Designing a nanobody against a PD-(D/E)XK endonuclease-like protein

The target is a PD-(D/E)XK endonuclease-like domain-containing protein from Bacteroidota, possibly a single domain of it.

Target sequence: MNIVQHPKLSPLFQASEKVLNERDIITPERILRPDRINIHRDRSVTIIDYKTGSPKEQYEYQINSYAMVLQDMGYRVKEKLLVYSNHDKIVINKT

Its site combines hydrophobic strand residues (L20, I25, I26, I31, I39), a helix (M68 to M73) and loops bearing R23, D24, P28, E29 and Y75. The binder is a 121-residue nanobody, numbered sequentially rather than by an antibody scheme.

Starting sequence: QVQLQESGGGLVQPGGSLRLSCAASGRTDNIGPMSWFRQAPGKEREFVATALRSSGSTFYADSVQGRFTVSRDNAKNTVYLQMNSLKPEDTAVYYCAIYGLDPDFQLTQYWGQGTQVTVSS

Here is the predicted structure of the unmutated complex.
């Protein structure tokens, strides 16, 4: 099963979804570069960060920093997804 | 798109004060954090201060904490930096920056052109 066929992820790859893949975001401490931002029609967003290996606390800090900036810009953060892809297995950590 | 215009820089003696302004114009919906950075000659650009739109929370670099105050007027899309007790080390070009999500759904950095602050006897 690949990422675009996974039941929880496949809606995010539909052609009608607006996508922002990688961009520098200036924050007080550092530049933020989320892997993917889906912008839904109701101005909500889903933040997706792809990782390999084991979960680390710093990954949750990173995705929460992305969420803070987007919320301050007026978007509602619908979901924050850390997607771990190791070989053919996909694990989604919804934070 | 969005344009940022800084003003208020100048020459001031140590211990003096300056107030910087940065007004955003153009596509100004969805402005979130408004930030100040600075760059001294021969050094990398460094963070100075940020004001969040919704909460009003402010954050400062350690080197300016207690001397600088960031504030904003959301109706005017303008951020201010009140700089007190200025030191020669504060000499730099000061830039404002915002995050933007333009109509083409690109999350974009927008920077002003900068305003020079010189602290010298």
């Amino acid at each position: 099963m690949n990422i675009v066929q996974h039941p929880k992820l496949s809606p995010l790859f539909q052609a009608s979804e607006k996508v922002l893949n990688e961009r520098d975001i200036i924050t007080p401490e550092r530049i933020l570069r989320p892997d993917r931002i889906n912008i839904h029609r109701d101005r909500s967003v889903t933040i997706i960060d792809y990782k390999t290996g084991s979960p680390k606390e710093q990954y949750e800090y990173q995705i929460n920093s992305y969420a803070m900036v987007l919320q301050d810009m007026g978007y509602r953060v619908k979901e924050k997804l850390l997607v771990y892809s190791n070989h053919d297995k996909i694990v989604i950590n919804k934070t | 798109q969005v344009q940022l215009q800084e003003s208020g820089g100048g020459l001031v003696q140590p211990g003096g004060s300056l107030r910087l302004s940065c007004a955003a114009s153009g596509r100004t919906d969805n402005i979130g954090p408004m930030s100040w950075f600075r760059q001294a000659p021969g050094k990398e650009r460094e963070f100075v201060a940020t004001a969040l739109r919704s909460s009003g929370s402010t954050f400062y670099a350690d080197s300016v904490q207690g001397r600088f105050t960031v504030s904003r007027d959301n109706a005017k899309n303008t951020v201010y930096l009140q700089m007190n007790s200025l030191k020669p080390e504060d000499t730099a070009v000061y830039y404002c920056a915002i995050y933007g999500l333009d109509p083409d759904f690109q999350l974009t950095q927008y920077w002003g052109q900068g305003t020079q602050v010189t602290v010298s006897s």

All structures and binding changes here come from computation, not experiment. Every substitution is in the binder, and each candidate is compared with the parent sequence, the best design so far.

Candidate 1. What follows from G32→H in CDR1 and L107→I in CDR3? Prediction: the pair impairs binding. In the parent sequence, L107 rests against target L20 and M73, and its backbone hydrogen-bonds to R23. Isoleucine branches closer to the backbone and may fit differently, but the candidate cannot be placed reliably, so the cause stays open.

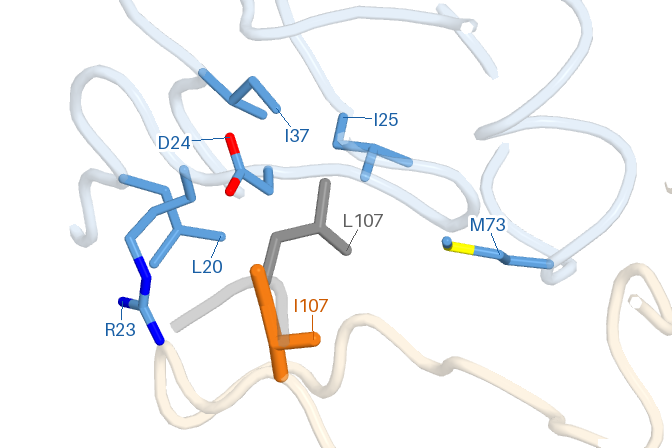
L107→I near target L20, R23 and M73, with the old side chain gray, the new one orange and target residues blue. These views use one predicted model apiece and draw its polar contacts as dashes; some don't hold up in repeat predictions, and the text doesn't count them.

Candidate 2. How do P33→R in CDR1 and T108→G in CDR3 fare? Prediction: binding is impaired. P33 lies against target V69 and D72, while T108 has no lasting contact. Arginine could in principle pair with D72, yet no dependable complex emerges. Losing proline and adding glycine may loosen both loops.

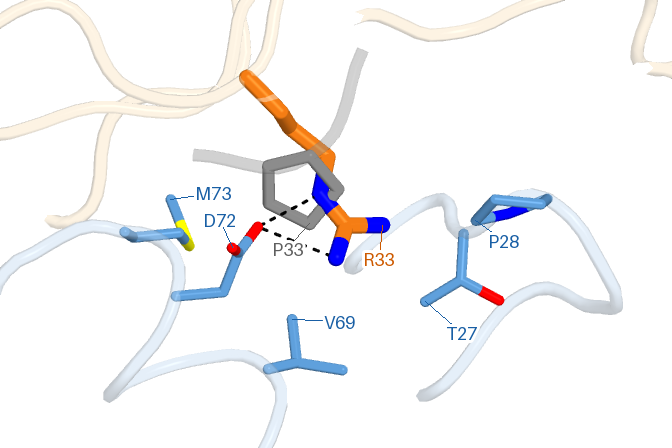
P33→R near target V69, D72 and M73.

Candidate 3. What about G32→V and P33→Y in CDR1, with F105→K in CDR3? Prediction: they impair binding. The new arrangement is uncertain. Larger side chains may crowd the target helix, which G32 only grazes, and lysine puts a positive charge where F105 meets the target's positive K18.

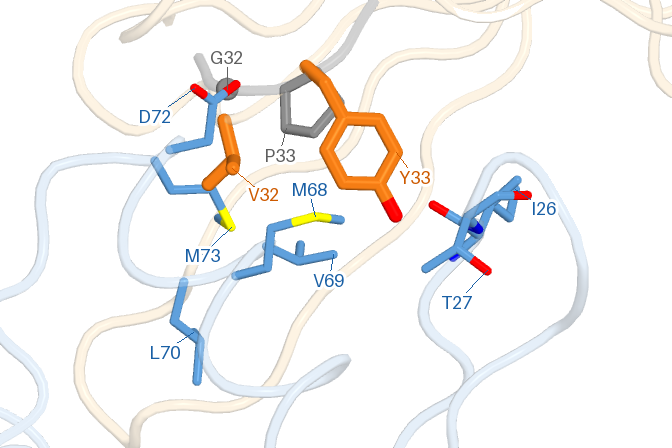
G32→V and P33→Y, overlaid on the parent pose, near target V69, D72 and M73.

Candidate 4. Suppose we combine P33→N, S54→R and L107→N, one in each CDR? Prediction: impaired binding, without a well-defined complex. Polar asparagines are probably poor replacements for the nonpolar surfaces facing target V69, L20 and M73. S54 bonds to target D72 through its backbone, so arginine offers no automatic gain.

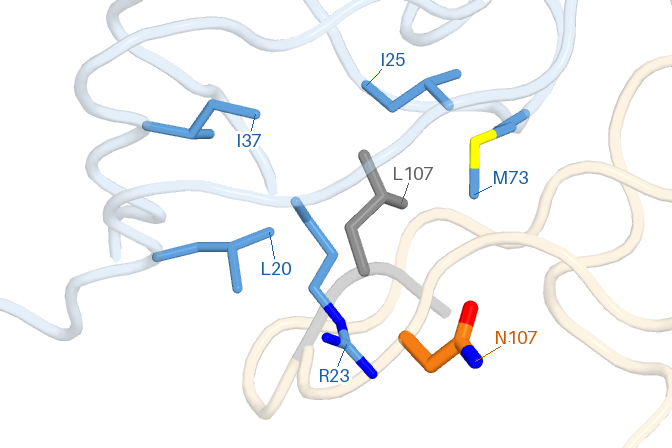
L107→N, overlaid on the parent pose, near target L20, R23 and M73.

Candidate 5. What happens with G32→T in CDR1, plus A97→N and G100→Y in CDR3? Prediction: this set impairs binding. The small original residues skim the target, A97 at I26 and the glycines around M73. There may be little room for growth, though no trustworthy structure shows a clash.

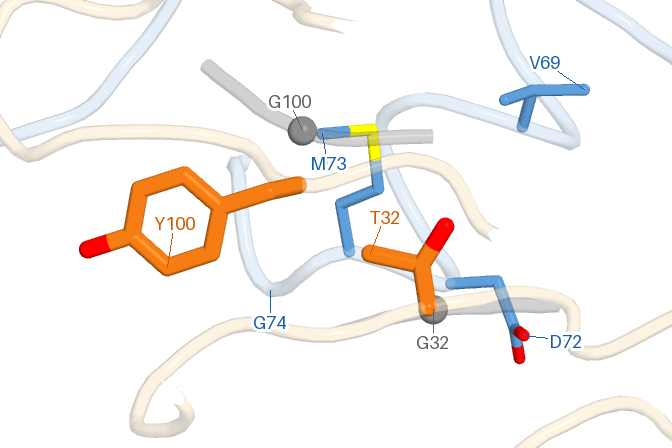
G32→T and G100→Y, overlaid on the parent pose, near target D72 and M73.

Candidate 6. What do L101→N and Q109→I do in CDR3? Prediction: together they improve binding. N101 gives up leucine's contacts with target M73 and Y75, while I109 keeps I26 and adds D24. The binder shifts, bringing framework F37 to target I31 and F47 to E29. Isoleucine plausibly suits the hydrophobic strand, although neither substitution is tested alone. This becomes the parent sequence.

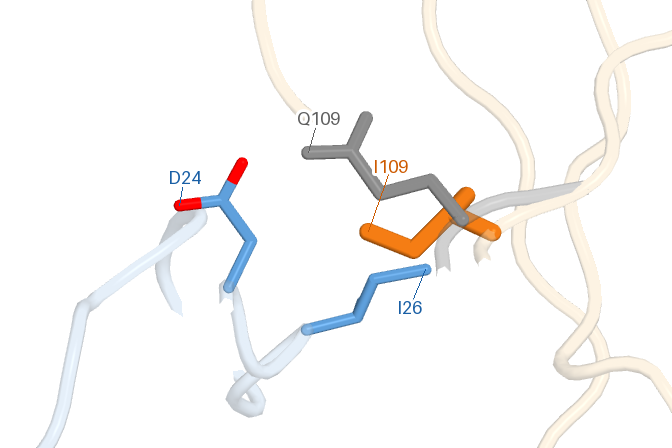
Q109→I beside target D24 and I26.

Candidate 7. How does L52→F in CDR2 fare with G100→E and T108→L in CDR3? Prediction: the combination impairs binding. L52 sits against target M68 and D72, and the other two positions have no stable contact. With the new placement unresolved, the contacts cannot assign blame.

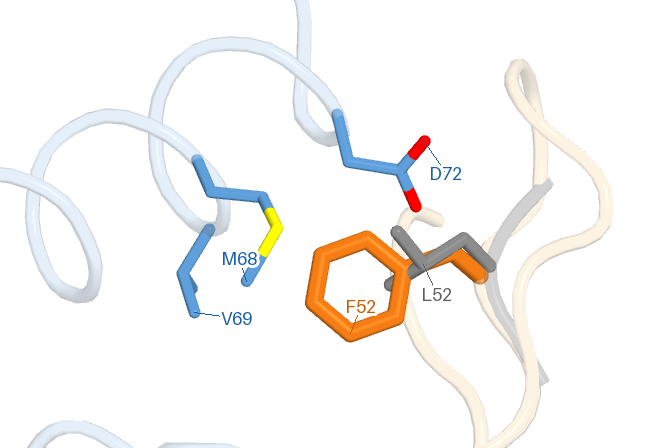
L52→F near target M68, V69 and D72.

Candidate 8. What if we make G32→P, F59→M and D104→H, across all three CDRs? Prediction: binding is greatly impaired, and no convincing complex forms. In the parent sequence, F59 covers target P28 and M68, and D104's backbone bonds to K18. Methionine lacks the flat ring, and proline may distort CDR1.

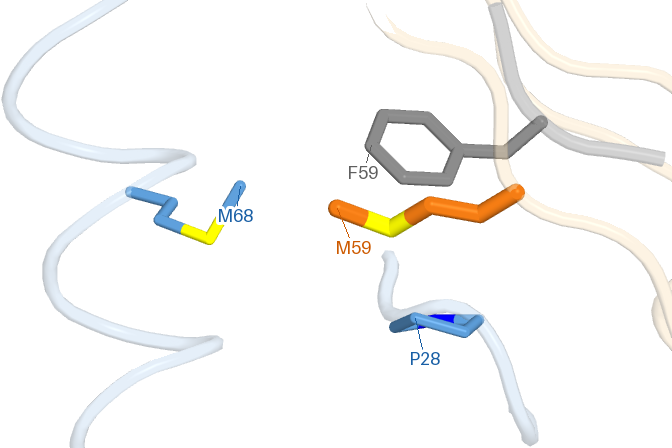
F59→M near target P28 and M68.

Candidate 9. And F59→L in CDR2, with Y99→W and L107→E in CDR3? Prediction: they severely impair binding. Y99 spans target I25, I26, V69 and M73 and hydrogen-bonds to the I26 backbone. Tryptophan may be too large, and glutamate may bury a charge near target L20, L70 and M73. The candidate's position is too uncertain to check either idea.

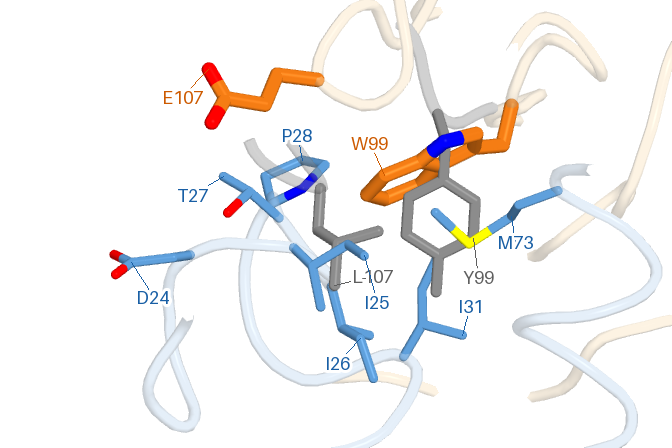
Y99→W and L107→E near target I25, I26 and M73.

Candidate 10. What comes of N101→L, Q106→R and I109→Q in CDR3? Prediction: these impair binding. L101 regains target Y75, but Q109 loses its hold on D24 and I26. R106 leans on target L20 and forfeits glutamine's hydrogen bonds to R23, perhaps through like-charge repulsion. The binder shifts, and its framework loses target I31 and E29.

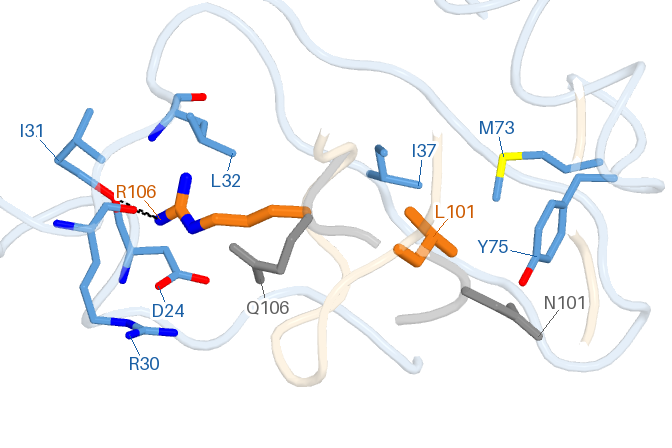
Q106→R and N101→L, with the old binder overlaid on the new pose, near target D24, M73 and Y75.

Candidate 11. How about L52→R in CDR2 and L107→N in CDR3? Prediction: a large impairment of binding. L52 meets target M68 and D72, and L107 meets L20, R23, L70 and M73. No reliable replacement contacts appear, and making both positions polar probably sacrifices hydrophobic burial.

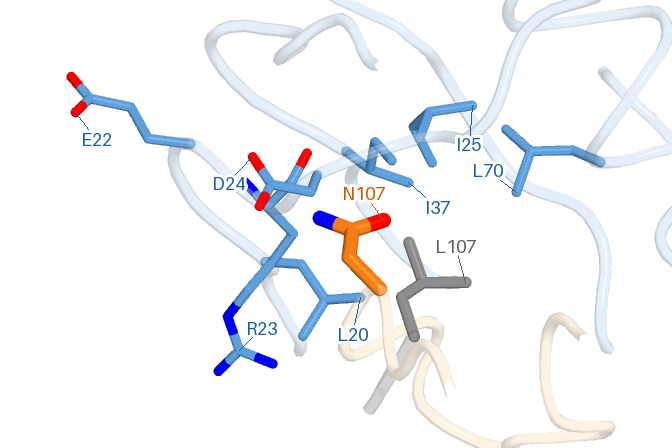
L107→N, overlaid on the parent pose, near target L20, R23 and L70.

Candidate 12. What do G100→E and T108→L do by themselves in CDR3? Prediction: they strongly impair binding. Neither original residue steadily touches the target, and the candidate has no settled placement, so contacts offer no explanation. A change in loop shape is possible.

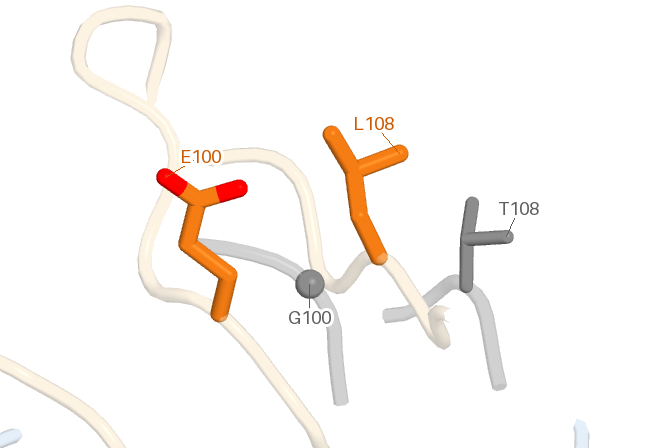
G100→E and T108→L, with no target residue close enough to draw.

Candidate 13. Where do N30→L, S55→K and D104→E, one per CDR, take us? Prediction: binding is sharply impaired. N30 brushes target M73, S55 brushes D72, and D104's backbone bonds to K18. The substitutions look chemically reasonable for those neighbors, and without a credible complex the loss remains unexplained.

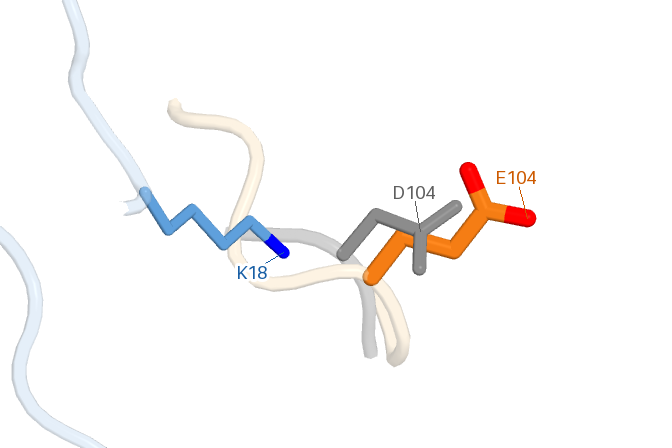
D104→E near target K18.

Candidate 14. What if CDR3 takes two valines, Y99→V and I109→V? Prediction: the pair impairs binding. V109 keeps target D24 and I26 and adds I25. V99 still meets I25, I26 and M73, but loses V69 and the hydrogen bond to the I26 backbone. The missing hydroxyl may matter, though contacts change elsewhere too.

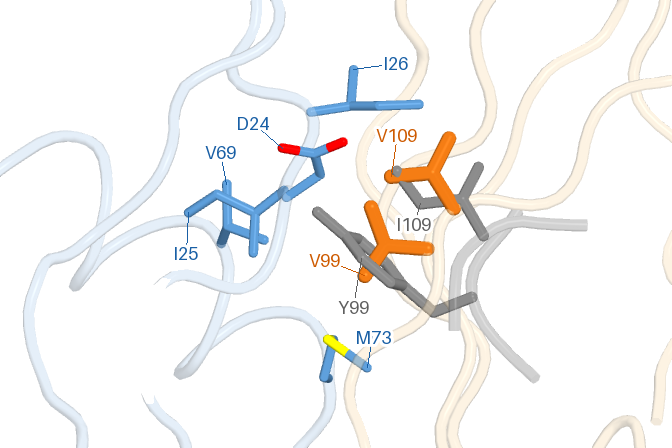
Y99→V and I109→V near target I25, I26 and V69.

Candidate 15. What results from T50→I and F59→L in CDR2? Prediction: impaired binding. Both positions keep their target neighbors, I26 faintly for 50, and P28 and M68 for 59. Elsewhere, Y99 loses target I25 and Q106 loses its backbone bond to R23. Leucine may cover P28 less well than a ring, but the contacts give no clear cause.

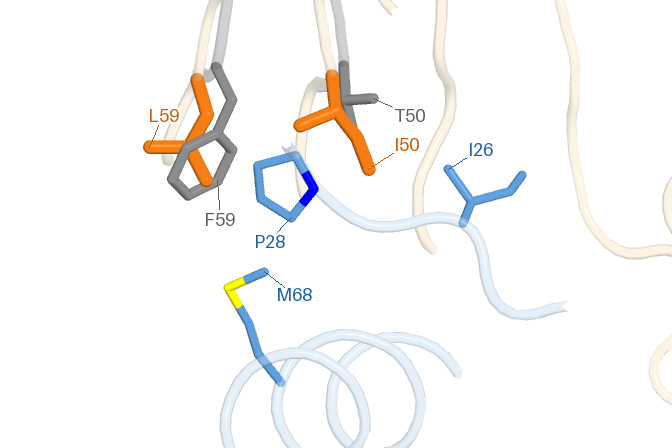
T50→I and F59→L near target I26, P28 and M68.

Candidate 16. How do N30→F and G32→R in CDR1 fare with D104→L in CDR3? Prediction: they impair binding heavily. Bulky residues replace two that scarcely reach target M73, and leucine removes an acidic group near target K18. The structure is doubtful, but every candidate replacing G32 has lost ground, suggesting that CDR1 needs glycine's smallness or flexibility.

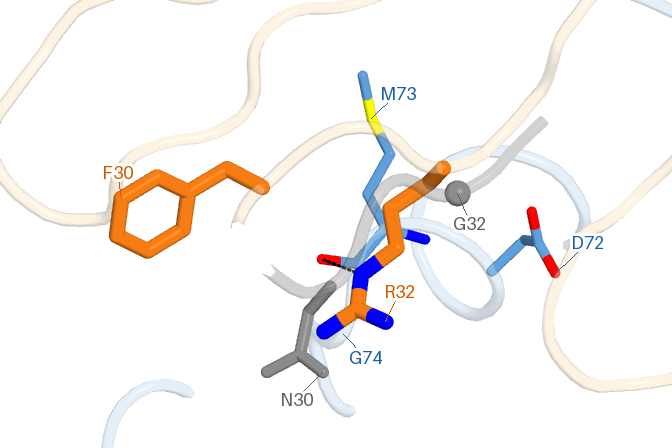
N30→F and G32→R near target D72 and M73.

Candidate 17. What about L52→F in CDR2, with Y99→T and N101→L in CDR3? Prediction: binding is greatly improved. F52 adds target P28 to M68 and D72, and L101 reaches M73. T99 gives up M73 but retains I25, V69 and the bond to the I26 backbone. The binder shifts, and T50 bonds to the target's P28 backbone. A smaller hydroxyl-bearing residue may allow closer seating, though the credit belongs to the trio. All three carry forward into the parent sequence.

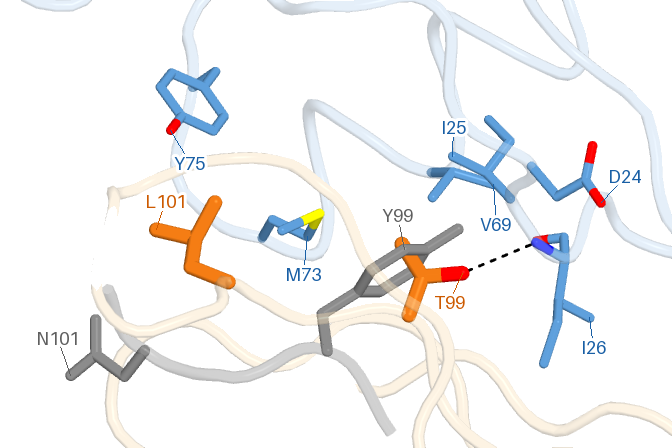
Y99→T and N101→L near target I25, I26, V69 and M73.

Candidate 18. What do tyrosines do, as S35→Y in CDR1 and Q106→Y in CDR3? Prediction: they greatly impair binding. Y35 gains contact with target I26 and T27, including a hydrogen bond. However, Y106 loses glutamine's bond to the target's N21 backbone and only grazes L20 and R23, while T50 loses its bond to P28. New contacts may come at the expense of the overall fit.

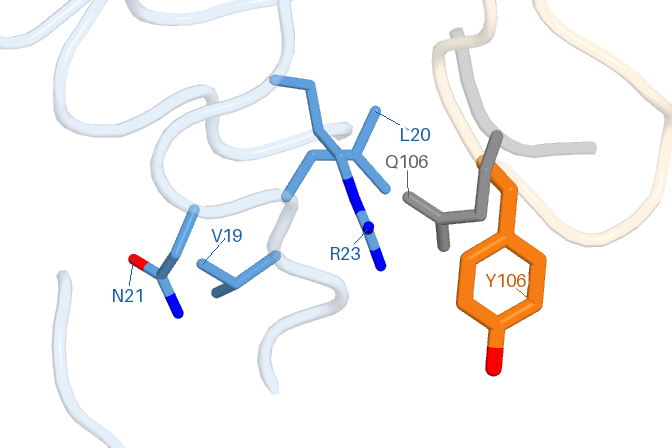
Q106→Y near target L20, N21 and R23.

Candidate 19. What happens with G100→E, L107→S and T108→L in CDR3? Prediction: the three improve binding. S107 relinquishes target L20, I25 and M73, but L108 now lies against L20 and R23, and L101 gains L20, I39 and L70. E100, like glycine, hardly touches M73. The loop appears to redistribute its hydrophobic work. The pair that lost ground in candidate 12 is thus accommodated alongside S107 and a different parent. These substitutions are kept.

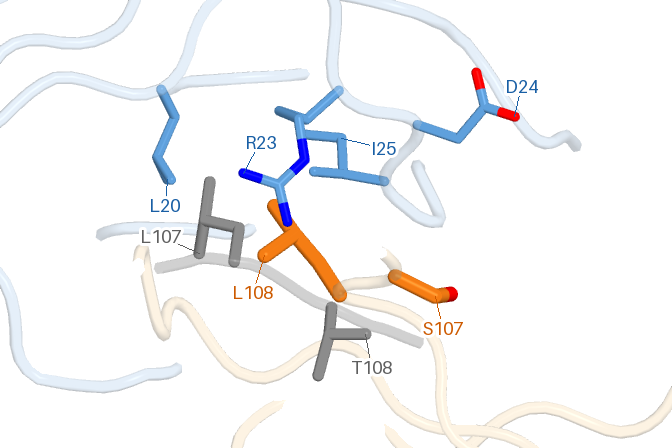
L107→S and T108→L, with the old binder overlaid on the new pose, near target L20, R23 and I25.

Candidate 19 is the best design overall, with a confidently modelled interface and predicted binding far better than the start. It carries L52→F, Y99→T, G100→E, L107→S, T108→L and Q109→I, with L101 restored.

Final sequence: QVQLQESGGGLVQPGGSLRLSCAASGRTDNIGPMSWFRQAPGKEREFVATAFRSSGSTFYADSVQGRFTVSRDNAKNTVYLQMNSLKPEDTAVYYCAITELDPDFQSLIYWGQGTQVTVSS

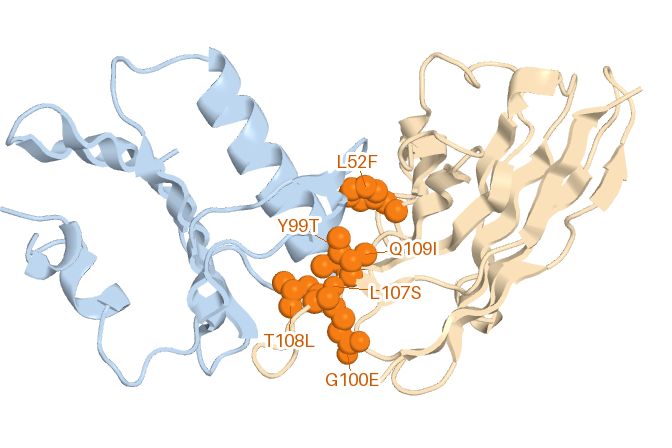
The final complex, with the target pale blue, the binder pale orange and side chains that differ from the start as orange spheres.

What does this target want? The predictions favor aliphatic CDR3 side chains over its hydrophobic surface: L101 against target L20, I39, L70, M73 and Y75, L108 against L20 and R23, and I109 along D24 to I26 and I31. Aromatic binder residues F47, F52 and F59 surround target P28, while F37 and W111 cover I31. Small hydroxyl-bearing T50 and T99 bond to the target backbone at P28 and I26. The binder's own backbone holds target D72 through R53 and S54, and R23 through F105 and Q106.

The predictions also favor keeping binder G32 and P33, and avoiding bulk at 35 and 106, charge at 52, or loss of the hydroxyl at 99. Each caution comes from combined substitutions, and positions 100, 107 and 108 in particular are best judged together.